Researcher: How does a small protein grip an exposed strand whose backbone needs hydrogen bonds and whose side chains mix acidic with hydrophobic? That is the problem at this site on intracellular septation protein A from Gammaproteobacteria.

The target: MSTNMVVYINDSRRIEFDRGSSLPGQVRHRLEALDLELARGVELPQGRIDTPTTEQKAHFAIEQLLNQLTREAGDSAVASLWCAYVATRLPALAAIRVAETAEGFEVDLQFD

The starting minibinder: MLAFDDLSDEEKERLIRRARAALRRLEAKYGGKGRFIRAYRRGEKPYAIVYYRTPDRTIIVYLR

Predicted structure:
Amino acid sequence: MSTNMVVYINDSRRIEFDRGSSLPGQVRHRLEALDLELARGVELPQGRIDTPTTEQKAHFAIEQLLNQLTREAGDSAVASLWCAYVATRLPALAAIRVAETAEGFEVDLQFD
Amino acid sequence: MLAFDDLSDEEKERLIRRARAALRRLEAKYGGKGRFIRAYRRGEKPYAIVYYRTPDRTIIVYLR
């Protein structure tokens, strides 16, 4: 069972979250606030979901994380917060691998 | 987010063709099942989204 979650973009490690470390209380509170905000509904590629499951909230969070990591003006603190959200809400997720291609990109979510 | 209906028929057909090709490649490589989710436009970039899943991985493909 992996204690870390790693985000790769084109095989390069971009972020690593250590599940073995304690979260600071301020971070834990911000993640709880995100839980409440997302519970009101999320917009996913398949459409609006008014009562999202934990997996659906995490899918939304992955999209936010990747938006911050792939754009030129991305915010590393925002990316780190979304990374912590995903890693804590999907404890079996070992890796998020993004492969960019000339025709688009793939997001490969690898579970233990 | 722009809806699938905002794409021309030519754009839709192109994206569906690419989505089917991506599904064939993933099924051949990993043996699982996938589905086309939707096509949409985000700014100037039309995309197809494919969802593909096996017991130990989920792959989401964004094809332009």

Modeller: All structures and binding effects here are computed, not measured. The binder's third strand pairs with the target backbone from E103 to F111, while its other strands meet the target's P45 loop. Each step mutates the incumbent, the best binder so far.

Researcher: What do T58R, I59K, I60M and Y62N do in the third strand?

Modeller: The modelled interaction gets much weaker. The original residues pack against target L109, D108, H59 and F105, respectively, and binder Y62 hydrogen-bonds to target E63. Asparagine probably cannot replace that ring, but the variant has no reliable pose to inspect.

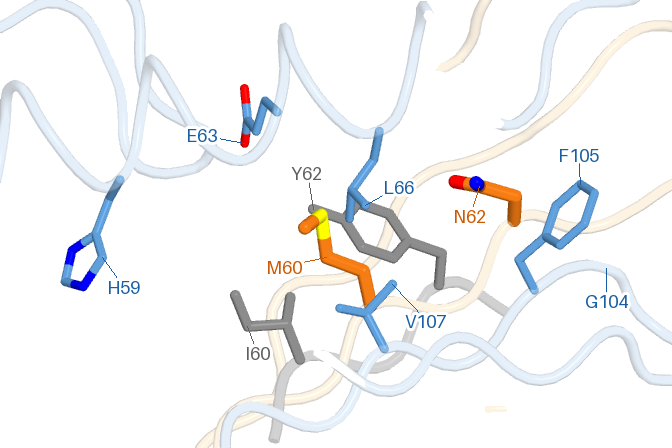
Y62N and I60M near target H59, E63 and F105, with old side chains gray, new ones orange and target residues blue. These views use one predicted model apiece and draw its polar contacts as dashes; the description keeps to bonds found in a majority of the models.

Researcher: And R42T in the first strand, with D56W in a loop?

Modeller: This weakens the modelled interaction. Threonine loses a glancing contact with target N67, tryptophan keeps the backbone hydrogen bond to target F111, and binder R25 gains a salt bridge to target E106. These contacts leave the decline unexplained.

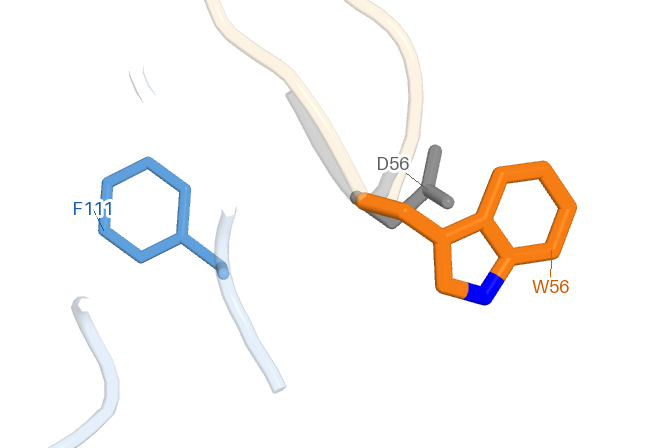
D56W beside target F111.

Researcher: What about D56I with I60Y?

Modeller: Again the modelled interaction is weaker. Both backbone bonds persist, tyrosine still lies against target H59, and contacts appear elsewhere, including binder Y40 on target P45. Added contacts need not mean a better fit.

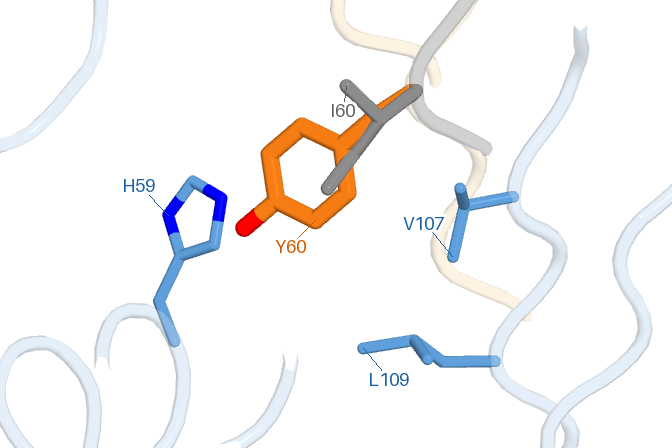
I60Y among target H59, V107 and L109.

Researcher: How about D5L in a loop, E27N in the helix and V50A in the second strand?

Modeller: The modelled interaction weakens sharply, leaving no dependable pose. None of the original residues steadily touches the target, so the cost may lie in the binder's own fold.

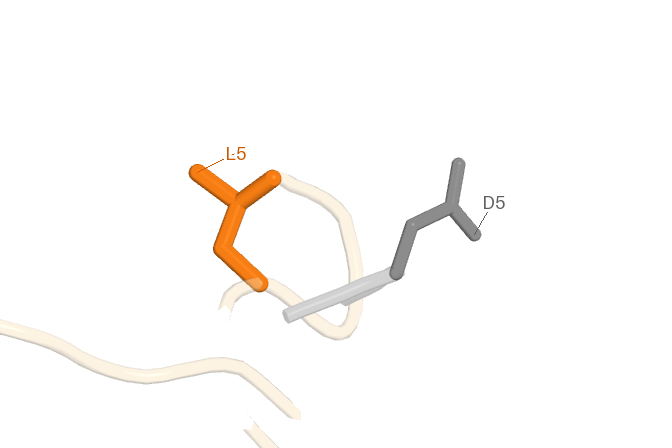
D5L, with the variant laid onto the incumbent's pose and no target residue nearby.

Researcher: What follows from I49V, I59T and Y62R?

Modeller: A far weaker modelled interaction, with uncertain placement. In the incumbent, second-strand I49 rests on target P45, I59 on target D108, and Y62 on target F105 and V107. Losing the aromatic ring is again a plausible cause, though not an isolated one.

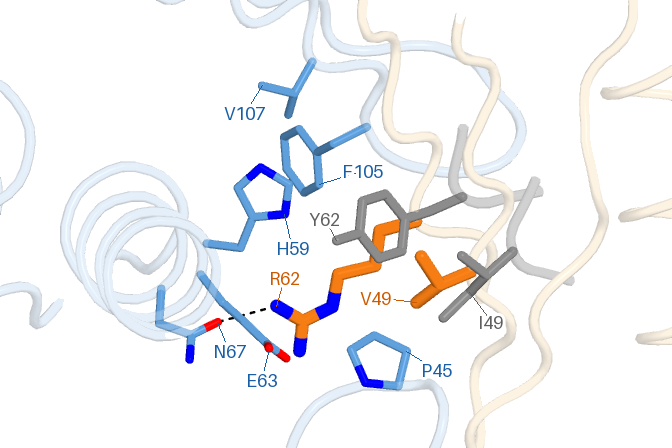
Y62R and I49V near target P45, E63 and F105.

Researcher: Suppose the third strand takes R57L, T58N, I59F and Y62I?

Modeller: The modelled interaction becomes much weaker, and no clear pose emerges. Leucine cannot reproduce R57's salt bridge to target D108, nor isoleucine Y62's hydrogen bond to target E63. Hydrophobic replacements may poorly suit those acidic partners.

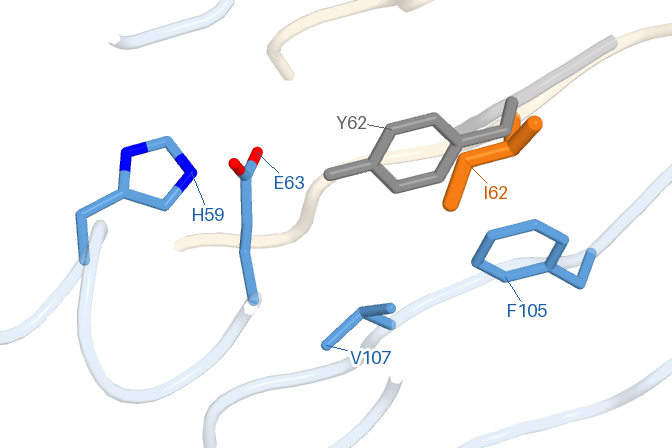
Y62I, overlaid on the incumbent's pose, near target E63, F105 and V107.

Researcher: And R38Y, I49Q, I59N and V61N, across the sheet?

Modeller: They greatly weaken the modelled interaction, leaving the geometry unresolved. Binder R38 originally hydrogen-bonds to the backbone of target P45, while the others pack on target P45, D108 and E106. Even acidic side chains have carbon stems, which amides may cover less well.

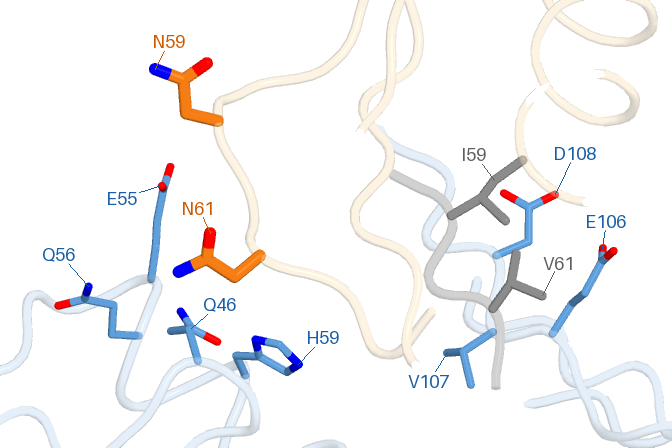
V61N and I59N, overlaid on the incumbent's pose, near target E106 and D108.

Researcher: What happens with R18Y, R57W and R64Y?

Modeller: The modelled interaction is far weaker, without a trustworthy pose. In the incumbent, helix residue R18 and loop residue R64 contact target E103, and R57 pairs with target D108. Removing so much positive charge beside an acidic strand may hurt.

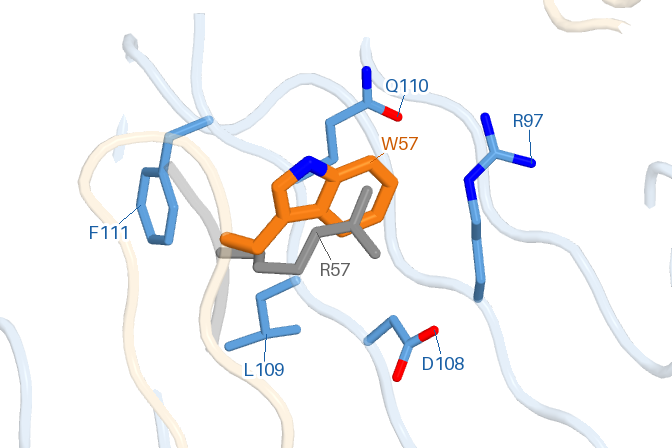
R57W near target D108 and Q110.

Researcher: What of I37N, R38N, R57K and V61L?

Modeller: Here too the modelled interaction weakens greatly, and placement is unreliable. Binder I37 and R38 originally meet the target's P45 loop, I37 only faintly, and V61 meets target E106. Lysine preserves R57's charge, but that does not suffice in this combination.

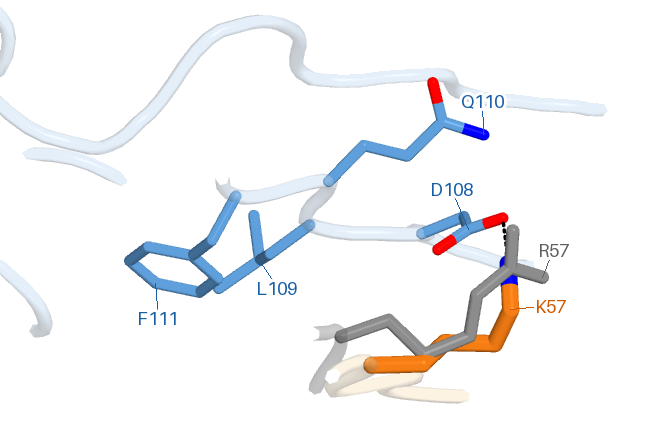
R57K beside target D108 and Q110.

Researcher: How do R18L and D56N fare?

Modeller: The modelled interaction gets stronger, and this replaces the starting design as incumbent. Leucine still packs on target E103, and asparagine keeps the backbone bond to target F111. Binder R25 gains its bridge to target E106, but that also appears in losing variants. Shedding a negative charge near an acidic target may help, though neither mutation is tested alone.

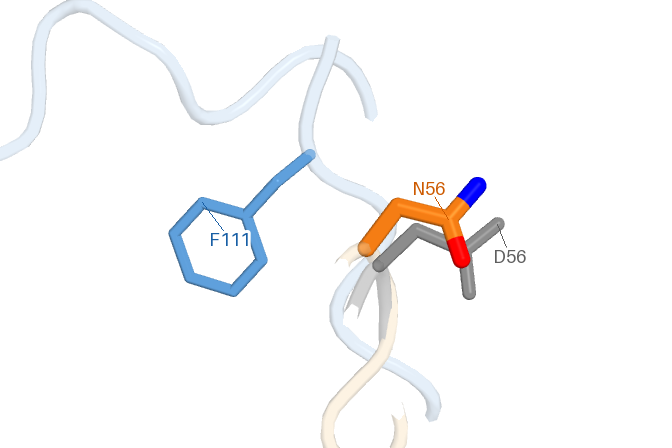
D56N beside target F111.

Researcher: What about L26A in the helix, with I49E, I60L and V61F?

Modeller: A much weaker modelled interaction results, with no settled pose. Binder L26 only grazes target E106, whereas I49, I60 and V61 pack on target P45, H59 and E106. New charge or altered shape could disturb that fit.

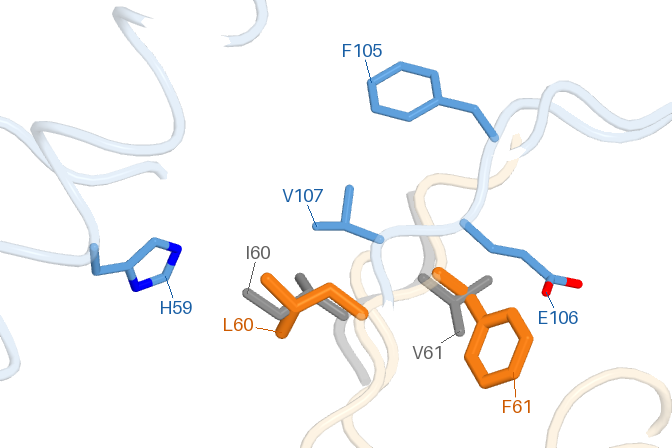
I60L and V61F near target H59, E106 and V107.

Researcher: And M1P at the terminus, with P46A and I49V in the second strand?

Modeller: These strengthen the modelled interaction and are carried forward. Binder positions 1 and 46 make no lasting target contact before or after. Valine keeps the packing on target P45, and binder R38 regains its hydrogen bond there, perhaps through a subtle adjustment of the sheet. I49V thus appears in both a losing and a winning combination.

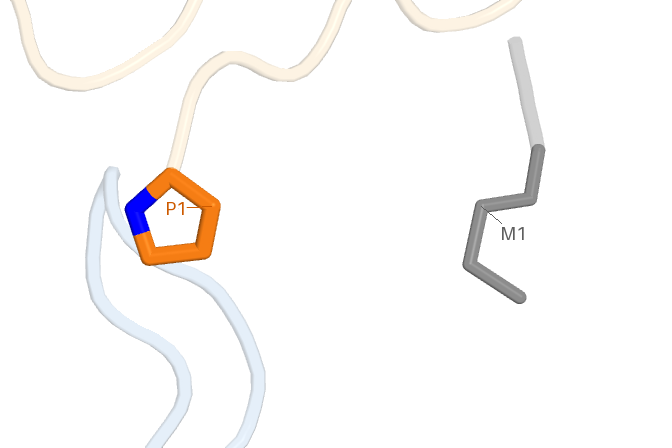
M1P, with the old binder laid onto the new pose and no target residue nearby.

Researcher: What comes of R25K, R53P, R57Y and L63M?

Modeller: The modelled interaction turns far weaker, and the binder cannot be placed reliably. The incumbent's three arginines form salt bridges with target E106, E55 and D108, respectively, while L63 just brushes target E103. Proline and tyrosine cannot keep those bridges, and proline may also distort the second strand.

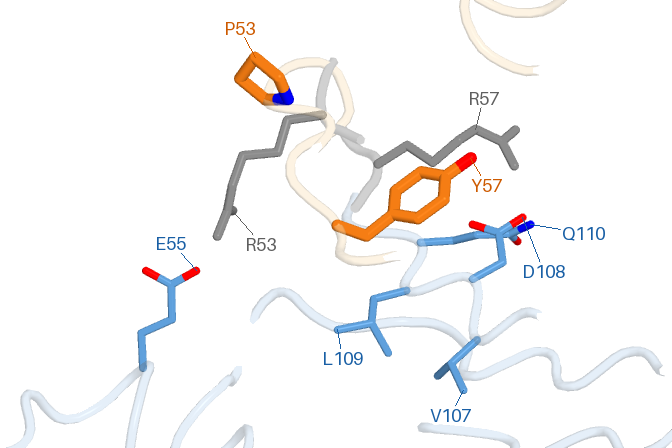
R57Y and R53P, overlaid on the incumbent's pose, near target E55 and D108.

Researcher: How about A22V in the helix, with A48G, Y51L and V61A in the sheet?

Modeller: The modelled interaction grows stronger, giving a new incumbent. V22 now reaches target E103, A61 still packs on target E106, and binder positions 48 and 51 remain without steady target contact. Binder R25 adds a bridge to target E103, and I59 adds packing on target E106. Redistributed bulk may let helix and sheet fit the target more closely.

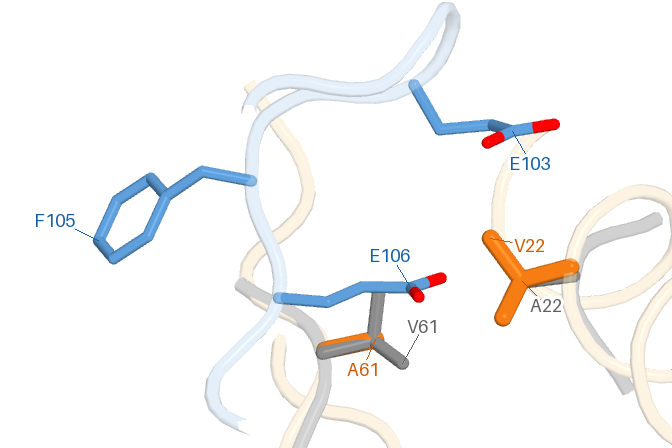
V61A and A22V near target E103, F105 and E106.

Researcher: What do R38A, R57E and I60V do?

Modeller: They make the modelled interaction much weaker. Glutamate hydrogen-bonds to target Q110 but puts a like charge beside target D108, replacing the salt bridge. Alanine touches target P45 without the hydrogen bond, and valine keeps its backbone bond while losing packing on target H59 and L109. Each could contribute.

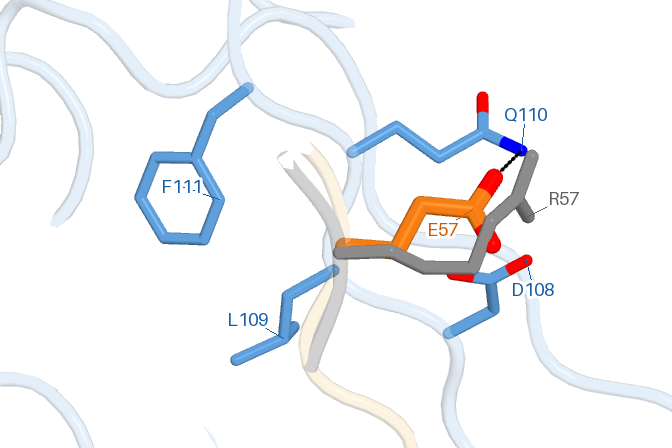
R57E beside target D108 and Q110.

Researcher: And A21E in the helix, with N56D, R57G and I60A?

Modeller: The modelled interaction weakens steeply, with no credible pose. Acids arrive where the incumbent skims target E103 and bonds to target F111. Glycine cannot bridge to target D108, and alanine offers little to target H59 and L109. Repulsion and lost packing are both plausible.

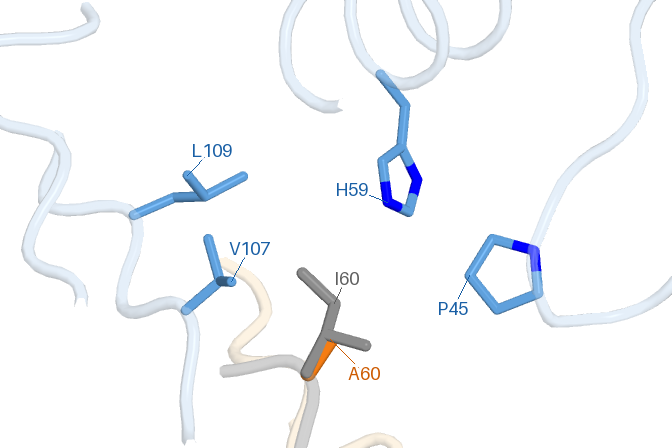
I60A, overlaid on the incumbent's pose, near target H59, V107 and L109.

Researcher: Which design is best overall?

Modeller: The one carrying M1P, R18L, A22V, P46A, A48G, I49V, Y51L, D56N and V61A. Its modelled interaction is far stronger than the starting design's, and its interface is predicted with confidence.

Its sequence: PLAFDDLSDEEKERLIRLARAVLRRLEAKYGGKGRFIRAYRRGEKAYGVVLYRTPNRTIIAYLR

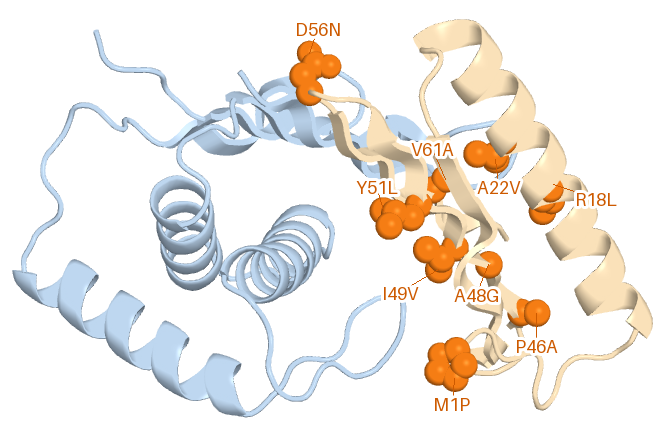
The final complex, with the target pale blue, the binder pale orange and side chains that differ from the start as orange spheres.

Researcher: What does this target want from a binder?

Modeller: The predictions favor backbone pairing through binder positions 56, 58, 60, 62 and 64. Along that stretch, they favor branched side chains, with T58 on target L109, I59 on target E106 and D108, and I60 on target H59 and L109. Binder Y62 supplies a ring for target F105 and a hydroxyl for target E63.

Around the strand, they favor arginines facing acids: binder R25 with target E103 and E106, R53 with target E55, and R57 with target D108. Binder R38 and V49 hold the target's P45 loop, while nonpolar L18, V22 and A61 rest on the target's glutamates.

They disfavor combinations that add acids near this strand, shrink I60, or replace R57 or Y62. Because the mutations come in groups, each single-position preference remains an inference.